Shaping an antibody against an acyl carrier protein

The target is an acyl carrier protein from Nocardiaceae, a member of a family that holds acyl chains during biosynthesis.

Target sequence: MSETLAGVADIATAFGSATGISRDLRPDDSLTKDLGIDSIASIEMMGLLESRFGVNLIDNPRIVGTETVLQLVDLINDLQTGRVA

The site centres on a helical stretch containing Ser39, Ile40, Ser42, Ile43 and Glu44, preceded by Asp38. Leu31, Thr32, Ile58, Ile63 and Val64 lie around it. The binder is an antibody Fv, numbered sequentially along each chain.

Starting design: VH: QVQLVQSGAEVKKPGSSVKVSCKASGGTSRNILVSWVRQAPGQGLEWMGGINLLFRTTNYAQKFQGRVTITADESTSTAYMELSSLRSEDTAVYYCARKGISLSPEDSSRPDIKEIWGQGTTVTVSS VL: QSALTQPASVSASPGQSITISCTGTSSDVGGENYVSWYQQHPGKAPKLLIFDVSKRPSGVSHRFSGSKSGNTASLTISGLQAEDEADYYCASKLDGDDWVFGTGTKVTVL

Structure prediction before any mutation:
């Protein structure tokens, strides 16, 4: 079964959809400090990513304290690969 | 369905503090934004502050600056609001509310905001 | 931040439509900020009716609609029913994650 893994570009797409800002992201960008995501935008981003990758981000305990783009990518991929393994 | 259950009513003396809890229970929760809102007898709603559980960031209304602290314990799905240096005008019902996201039943690609309120906690401040 | 201005009360007969205004400034309602409406029956917690100016959460009647023009948001209740007798509050997001409520409107069904 082939697996669609998330990358930084997928986070950038969700960010653009939630905020209207299109830019390249770096793995170490902070969602709040570098991207300036407010709480409503954060909820919209999580919902778009859940829909895109078929995962439950908000209900996973690891979502709490997610700070960087890379941490979010890693969480999504862990949830997908853990379901396949 | 997810429910928010708040701690019980409290009677406090001026100058003391109160800490109100708000526990999410009853199934899967997608509610990561917590707000605290109060309502004095016969008055309107007043936003006090909130916490974003995703980023662990807090925001407080300027009126409550320095007197309110909002925290959360993720392991128990419980948020807390502590108000210090109580005065008689702090007598109110204190509500927690949680905002989350779900997919729209009619369009699963469009996020739908879900908001659930606790039952309220009456705090009475009297000398 | 000052509370958003709402009329103190509005009354109408069953079946009529009413509109409740919520006036703020360019820093809240007038900006690109998120605007919500809440219904509160006596002794109960508020219930979200409208978010993001005009969107209805699942399960909220299509009789409730929201709009915004300039610094004023509006809630319209069409086909007024006895159960609509309640207090109604608007709320607007400010810059960042702060919020402010309106002064509230008591709706009476005659």
């Amino acid at each position: 079964m082939s697996e669609t893994l998330a990358g930084v570009a997928d986070i950038a797409t969700a960010f653009g959809s939630a905020t209207g800002i299109s830019r390249d992201l770096r793995p170490d960008d902070s969602l709040t400090k570098d991207l300036g995501i407010d709480s409503i935008a954060s909820i919209e981003m999580m919902g778009l990513l859940e829909s895109r990758f078929g995962v439950n981000l908000i209900d996973n305990p690891r979502i709490v304290g997610t700070e960087t783009v890379l941490q979010l990518v890693d969480l999504i991929n862990d949830l997908q690969t853990g379901r396949v393994a | 369905q997810v429910q928010l259950v708040q701690s019980g009513a409290e009677v406090k003396k001026p100058g003391s503090s109160v800490k109100v809890s708000c526990k999410a229970s009853g199934g899967t929760s997608r509610n990561i934004l917590v707000s605290w809102v109060r309502q004095a007898p016969g008055q309107g709603l007043e936003w006090m502050g909130g916490i974003n559980l995703l980023f662990r960031t807090t925001n407080y209304a300027q009126k409550f600056q320095g007197r309110v602290t909002i925290t959360a314990d993720e392991s128990t799905s419980t948020a807390y609001m502590e108000l210090s240096s109580l005065r008689s005008e702090d007598t109110a019902v204190y509500y927690c509310a949680r905002k989350g996201i779900s997919l729209s039943p009619e369009d699963s690609s469009r996020p739908d905001i879900k908001e659930i309120w606790g039952q309220g906690t009456t705090v009475t401040v009297s000398s | 931040q000052s509370a958003l201005t709402q009329p103190a009360s509005v009354s109408a007969s069953p079946g009529q439509s009413i509109t409740i205004s919520c006036t703020g400034t360019s820093s809240d309602v007038g900006g690109e900020n998120y605007v919500s409406w809440y219904q509160q029956h006596p002794g109960k917690a508020p219930k979200l009716l409208i978010f993001d100016v005009s969107k209805r959460p699942s399960g909220v009647s299509h009789r409730f609609s929201g709009s915004k023009s300039g610094n004023t948001a509006s809630l319209t209740i069409s086909g007024l029913q006895a159960e609509d007798e309640a207090d109604y509050y608007c709320a607007s997001k400010l810059d960042g994650d702060d919020w402010v409520f309106g002064t509230g409107t008591k709706v009476t069904v005659l």

Every structure and binding change here is a computational prediction, not an observation. Each design is compared with the working design, the best so far, and its swaps are kept only if it does better.

At the outset, heavy-chain Asn52 and light-chain Asp97 hydrogen-bond to target Ser39, and light-chain Lys93 forms a salt bridge with target Asp38. Heavy-chain Leu33, Leu54, Phe55 and Ile101 supply nonpolar contacts.

The first design combines heavy-chain Ser29→Tyr and Asn52→Thr with light-chain Asp97→Tyr, and is predicted to reduce affinity sharply. Both residues that hydrogen-bond to target Ser39 are replaced, while Ser29 only grazed the target. The variant cannot be placed reliably, so blaming the lost bonds is an inference.

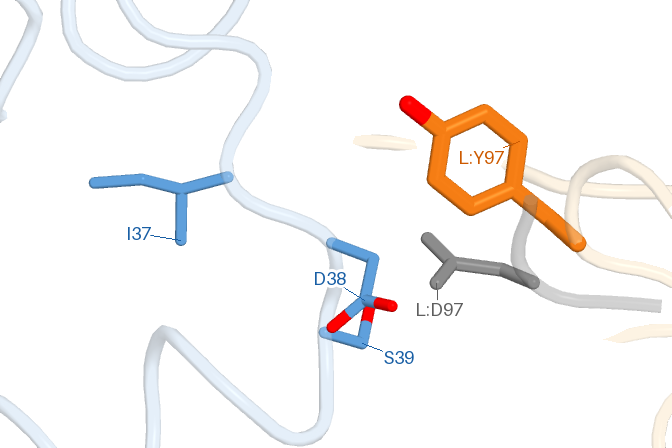
Light-chain Asp97→Tyr is laid onto the earlier pose near target Ile37, Asp38 and Ser39, with the old side chain gray, the new one orange and the target blue. These views use one predicted model apiece and draw its polar contacts as dashes; the discussion ignores those that don't recur across predictions.

Carrying heavy-chain Asp107→Gly and Ser109→Ala, both in CDR-H3, the binder is predicted to bind less well. Position 107 stays clear of the target. Ala109 makes a backbone hydrogen bond to target Ser51, and heavy-chain Arg98 gains a salt bridge with target Asp59. These gains do not explain the decline.

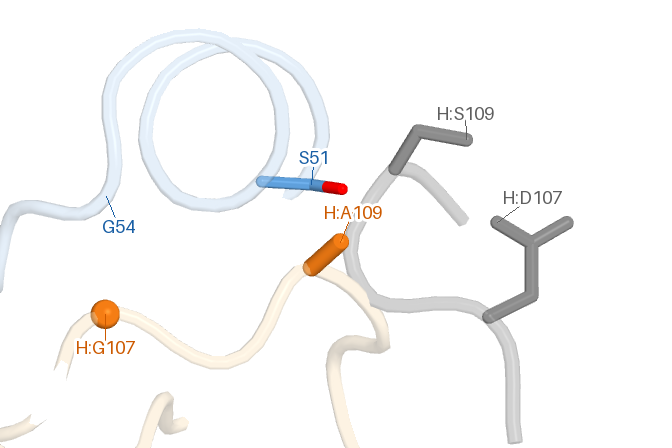
Heavy-chain Ser109→Ala and Asp107→Gly are shown with target Ser51 and Gly54, the old binder laid onto the new pose.

Under heavy-chain Gly100→Ile, the modelled interaction is disfavored. The glycine only brushes target Ile43, and the variant has no dependable placement. A branched side chain may crowd CDR-H3 or forbid a backbone shape that glycine allows.

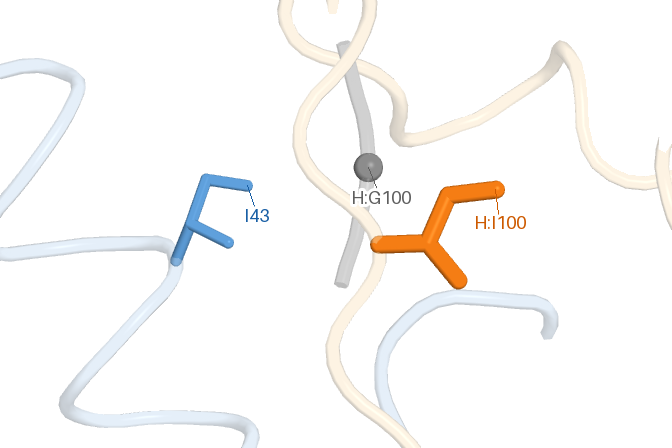
Heavy-chain Gly100→Ile is shown beside target Ile43.

For heavy-chain Leu33→Thr, Arg56→Gly and Ile101→Leu, the predicted effect is strongly unfavorable. Leu33 lay against target Ser39 and Ile43, Arg56 against Val64, and Ile101 against Ile43, Gly47 and Ile58. Trimming or reshaping them all plausibly spoils the fit, though the new complex is too uncertain to show how.

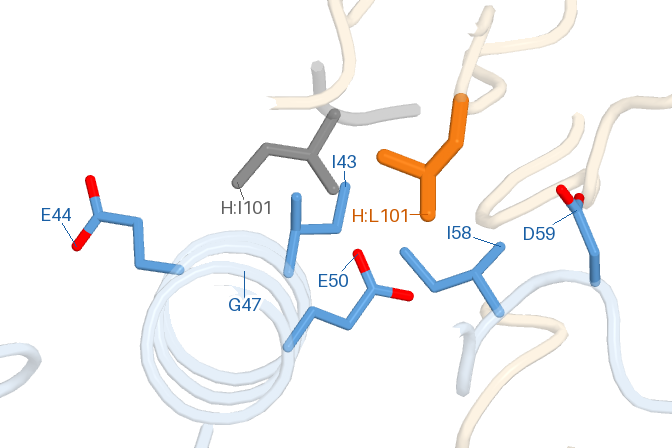
Heavy-chain Ile101→Leu is laid onto the earlier pose near target Ile43, Gly47 and Ile58.

Heavy-chain Asn52→Phe, alone in CDR-H2, is predicted to lower affinity. Hydrogen bonds to target Ser39 and Ser42 give way to a ring resting on those serines and Ile43. In this setting, the added packing apparently does not repay the lost bonds.

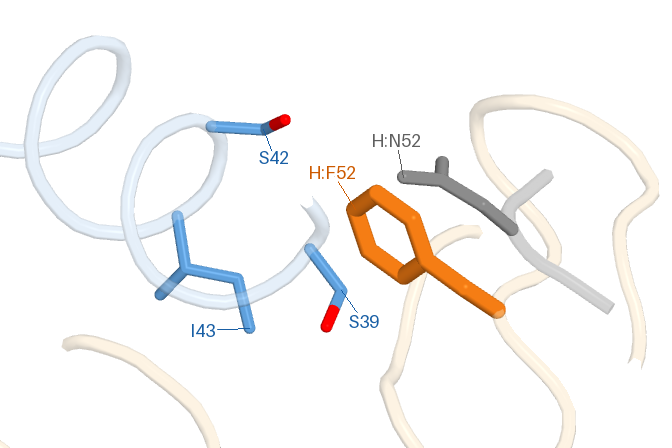
Heavy-chain Asn52→Phe is shown with target Ser39, Ser42 and Ile43.

With heavy-chain Leu33→Ile, Asn52→Phe and Asp107→Gly, the binder is improved in predicted binding, and this becomes the working design. Phe52 covers the same target residues as in the single swap, Ile33 keeps Ser39 but releases Ile43, and Gly107 makes no lasting contact. The antibody settles differently, bringing heavy-chain Arg30 to target Val64, Asn31 to Ile43 and Ile101 to Ser39, while Ile101 leaves Ile58. The ring may need this setting, but credit belongs to the combination.

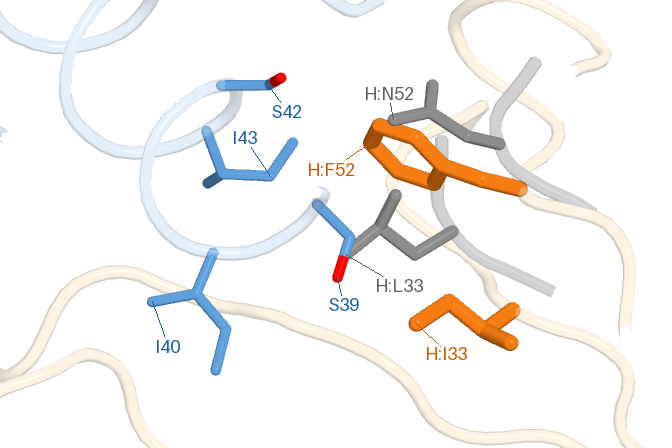
Heavy-chain Asn52→Phe and Leu33→Ile are shown with target Ser39, Ile40, Ser42 and Ile43.

Under heavy-chain Ser109→Ala, the interaction is predicted to be favored, and the swap is carried forward. The serine had no stable partner here, whereas alanine nestles against target Ile40, Ile43 and Glu44 and hydrogen-bonds to Glu44 through its backbone. A methyl group probably suits this partly nonpolar surface better than a hydroxyl. The same swap belonged to a losing pair earlier, so context seems to matter.

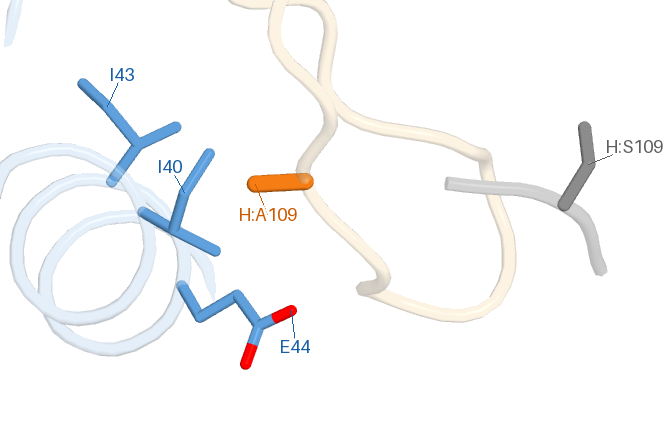
Heavy-chain Ser109→Ala is shown with target Ile40, Ile43 and Glu44, the old binder laid onto the new pose.

Heavy-chain Leu103→Arg with Ala109→Ser has a very unfavorable computed effect. Leucine lay on target Ile43 and Glu44, while arginine reaches instead for salt bridges with Glu50 and Asp59 and a hydrogen bond to Asn56. Ser109 loses alanine's snug seat, and the binder moves. The new charge pairs seem a poor trade for packing on the helix.

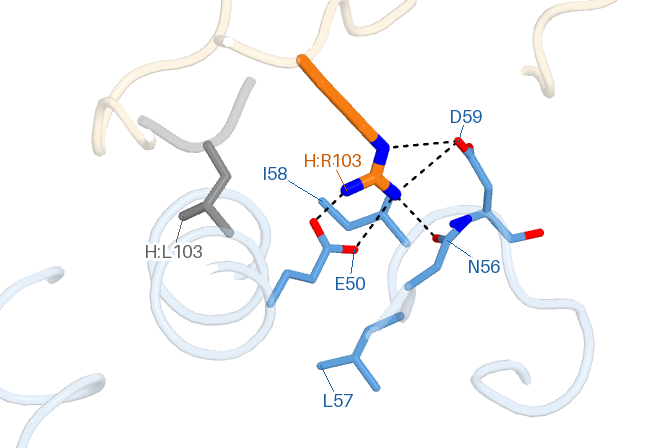
Heavy-chain Leu103→Arg is shown with target Glu50, Asn56 and Asp59, the old binder laid onto the new pose.

Light-chain Asp97→Gln, in CDR-L3, is predicted to cut affinity steeply. Aspartate sits near the like-charged target Asp38, but hydrogen-bonds to both the backbone and side chain of Ser39. Glutamine removes the charge conflict and still touches Asp38, yet loses those bonds. They appear to be worth much more than the repulsion costs.

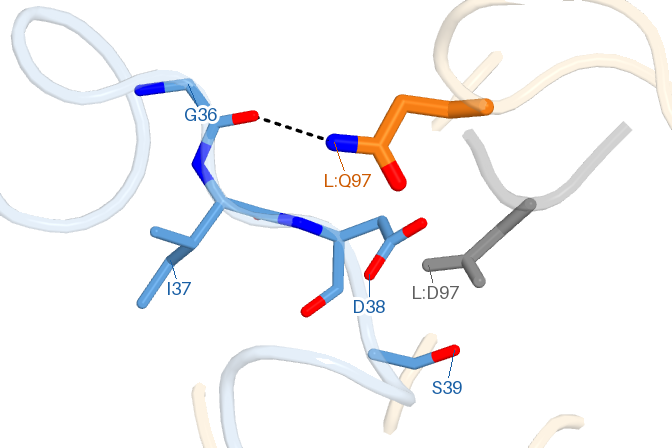
Light-chain Asp97→Gln is shown with target Asp38 and Ser39.

Given heavy-chain Phe52→His, Ile101→Tyr and Ala109→Arg, the binder is severely impaired in modelled binding. All the original side chains touched target Ile43, and each replacement is more polar, with those at 101 and 109 also bulkier. That may disrupt a close fit, but no trustworthy arrangement emerges to confirm it.

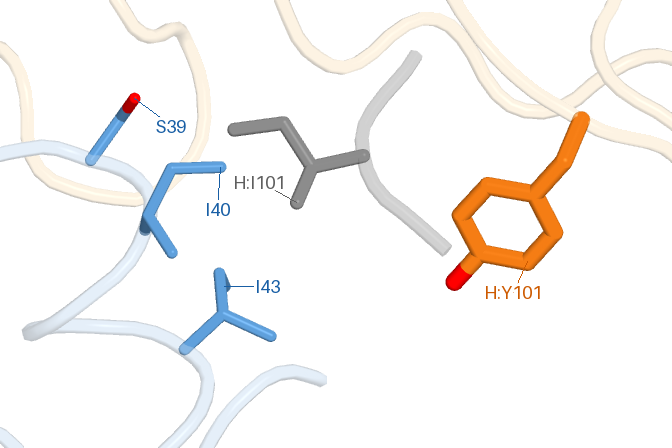
Heavy-chain Ile101→Tyr is laid onto the earlier pose near target Ser39, Ile40 and Ile43.

Under heavy-chain Phe52→Leu and Pro111→Tyr with light-chain Asp97→His, the predicted interaction is heavily disfavored. Leu52 keeps target Ser39 and Ile43 but misses Ser42, Tyr111 lacks proline's contact with Ile40, and His97 forfeits the bonds to Ser39. That last loss echoes the glutamine swap, though it is not isolated here.

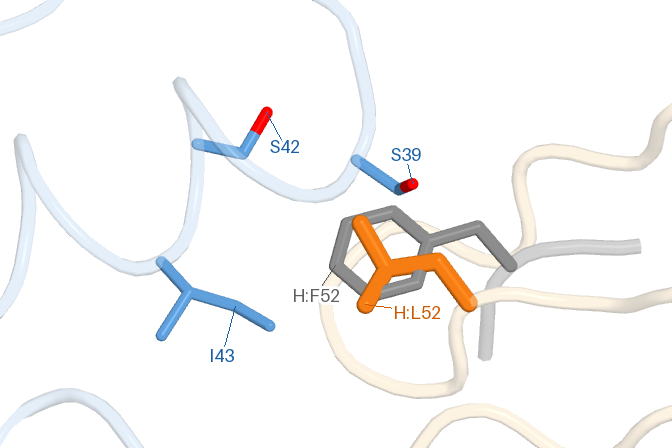
Heavy-chain Phe52→Leu is shown with target Ser39, Ser42 and Ile43.

For heavy-chain Ile33→His and Ile101→Phe with light-chain Gly96→Tyr, the expected effect on binding is a large loss. His33 scarcely reaches target Ser39, Phe101 trades Ser39 for Ile58, and Tyr96 finds Thr32. The binder repositions, and heavy-chain Phe52 comes off target Ile43. The larger rings may displace the existing fit.

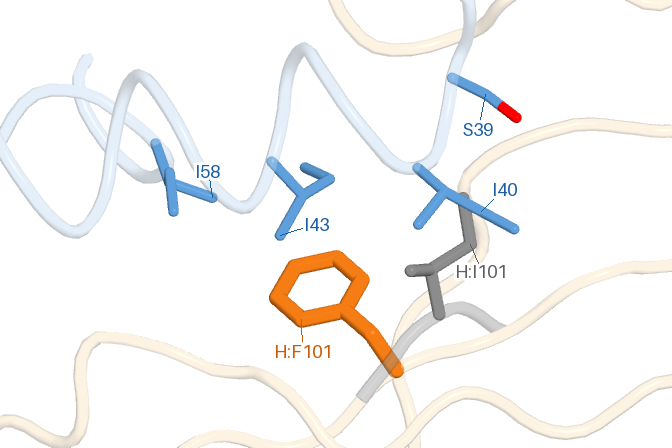
Heavy-chain Ile101→Phe is shown with target Ser39, Ile40, Ile43 and Ile58.

Heavy-chain Phe52→Ser together with light-chain Lys93→Asn is predicted to reduce affinity greatly. Serine touches only target Ser39, giving up Ser42 and Ile43, while asparagine abandons the salt bridge with Asp38. Light-chain Asp95 also ends up near that negative charge. Either swap could be costly.

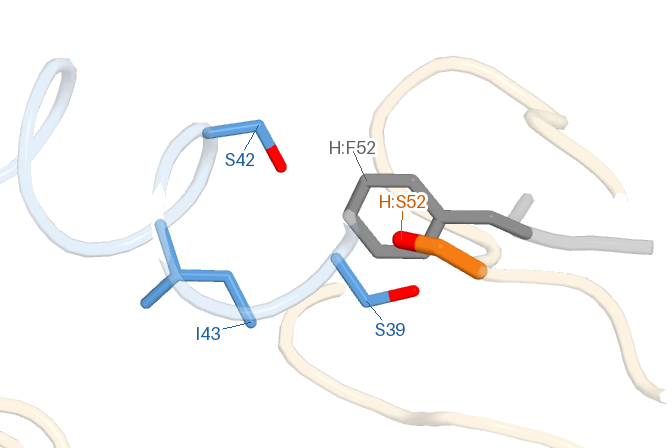
Heavy-chain Phe52→Ser is shown with target Ser39, Ser42 and Ile43.

Carrying heavy-chain Ser108→Arg and light-chain Tyr34→Asp and Asp97→Glu, the binder is modelled as weaker. Arg108 gains a salt bridge with target Glu44, and Asp34 loses tyrosine's faint contact with Ile40. Glu97 preserves the hydrogen bonds to Ser39, which may be why the drop is milder than with glutamine. However, light-chain Lys93 loses its bridge to target Asp38.

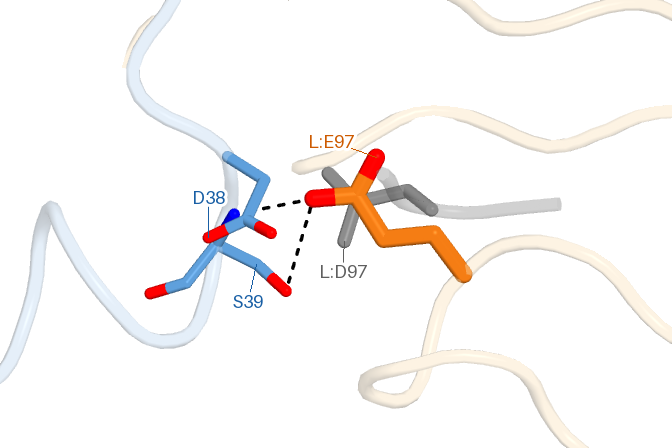
Light-chain Asp97→Glu is shown with target Asp38 and Ser39.

Under heavy-chain Phe55→Tyr, the computed interaction is disfavored. Both rings lie among target Leu31, Thr32, Ser42 and Met46, but tyrosine loses Ile63, and heavy-chain Leu103 leaves Ile43 and Glu44. The added hydroxyl probably fits poorly in this largely nonpolar patch.

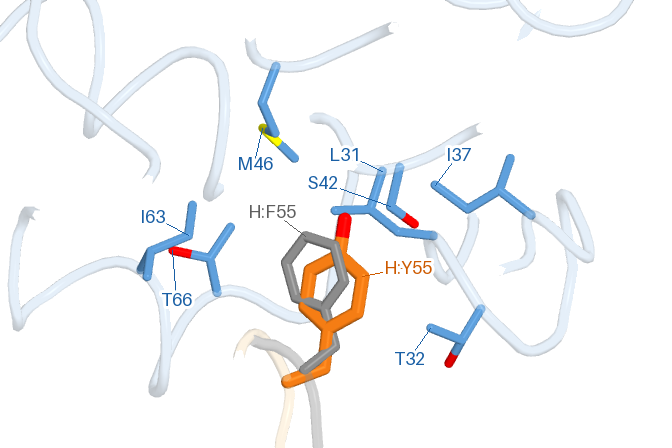
Heavy-chain Phe55→Tyr is shown with target Leu31, Thr32, Ser42, Met46 and Ile63.

For heavy-chain Arg56→Leu with Pro111→Tyr, the predicted effect is favorable, and both swaps enter the working design. Each keeps its predecessor's partner, target Val64 for position 56 and Ile40 for position 111. Heavy-chain Ile101 also gains target Ile40, although Phe55 leaves Ser42 and Leu103 leaves Glu44. Leucine and tyrosine may cover these nonpolar residues better, but their contributions cannot be separated.

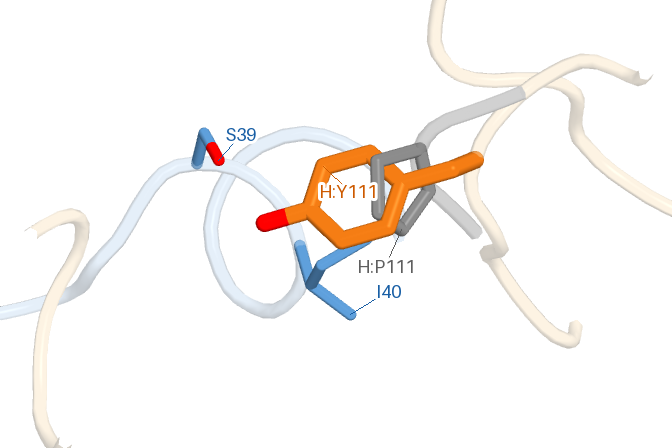
Heavy-chain Pro111→Tyr is shown with target Ser39 and Ile40.

The combination of heavy-chain Ile33→Leu, Phe55→Ile and Leu103→Phe is predicted to lower affinity drastically. Leu33 moves from target Ser39 to Ile43, Ile55 keeps Thr32 but loses Leu31 and Ile63, and Phe103 falls away from Ile43. The binder sits differently too. All these side chains remain hydrophobic, which suggests that shape matters as well.

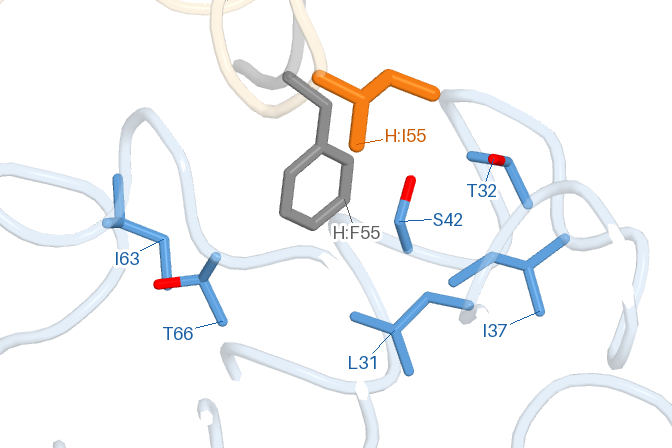
Heavy-chain Phe55→Ile is shown with target Leu31, Thr32 and Ile63.

With heavy-chain Phe52→Trp and Phe55→Thr, the binder is badly impaired in predicted binding. Tryptophan keeps target Ser39 and Ser42 but misses Ile43, and threonine loses hold of Leu31, Thr32 and Ile63. As the binder realigns, heavy-chain Leu54 also leaves target Ile63. Enlarging one side chain apparently cannot offset shrinking the other.

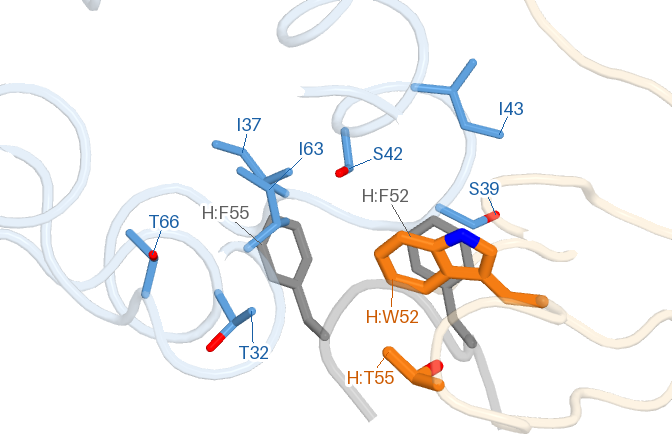
Heavy-chain Phe52→Trp and Phe55→Thr are shown with target Thr32, Ser39, Ser42, Ile43 and Ile63.

The best design overall carries heavy-chain Leu33→Ile, Asn52→Phe, Arg56→Leu, Asp107→Gly, Ser109→Ala and Pro111→Tyr, with the light chain unchanged. It is predicted to bind far better than the starting design, and its interface is modelled with confidence.

Final design: VH: QVQLVQSGAEVKKPGSSVKVSCKASGGTSRNIIVSWVRQAPGQGLEWMGGIFLLFLTTNYAQKFQGRVTITADESTSTAYMELSSLRSEDTAVYYCARKGISLSPEGSARYDIKEIWGQGTTVTVSS VL: QSALTQPASVSASPGQSITISCTGTSSDVGGENYVSWYQQHPGKAPKLLIFDVSKRPSGVSHRFSGSKSGNTASLTISGLQAEDEADYYCASKLDGDDWVFGTGTKVTVL

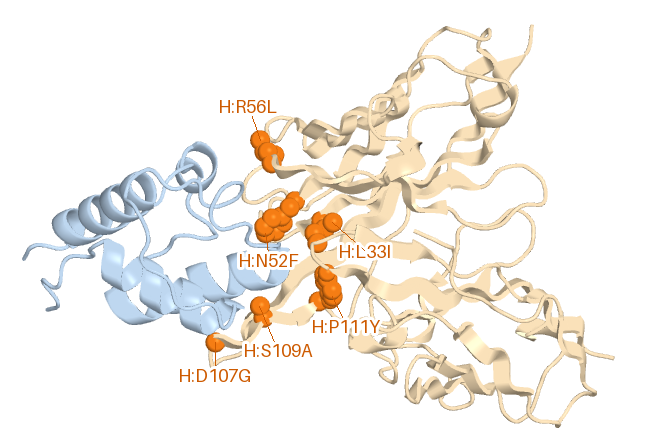
The whole final complex shows the target pale blue, the binder pale orange and the changed side chains as orange spheres.

The predictions favor a polar anchor beside a closely fitted nonpolar surface. The anchor is light-chain Asp97, whose short carboxylate side chain hydrogen-bonds to target Ser39, together with the positive light-chain Lys93 opposite Asp38.

Over the target helix from Ser39 to Glu44, they favor aliphatic side chains at heavy-chain 33, 101 and 103, a small alanine at 109, and phenylalanine at 52, the last only alongside its companion swaps. Heavy-chain Phe55 supplies a plain aromatic ring for target Leu31, Thr32 and Ile63. Leu56 against target Val64 and Tyr111 against Ile40 are supported as a pair.

The predictions argue against giving up the hydrogen bonds from light-chain 97, adding bulk at heavy-chain Gly100, and adding a hydroxyl to Phe55 or shrinking it. Designs with rings at heavy-chain 101 also fare badly, though always with other swaps present. New salt bridges do not rescue designs that disturb the existing contacts around target Asp38, Ser39 and Ile43.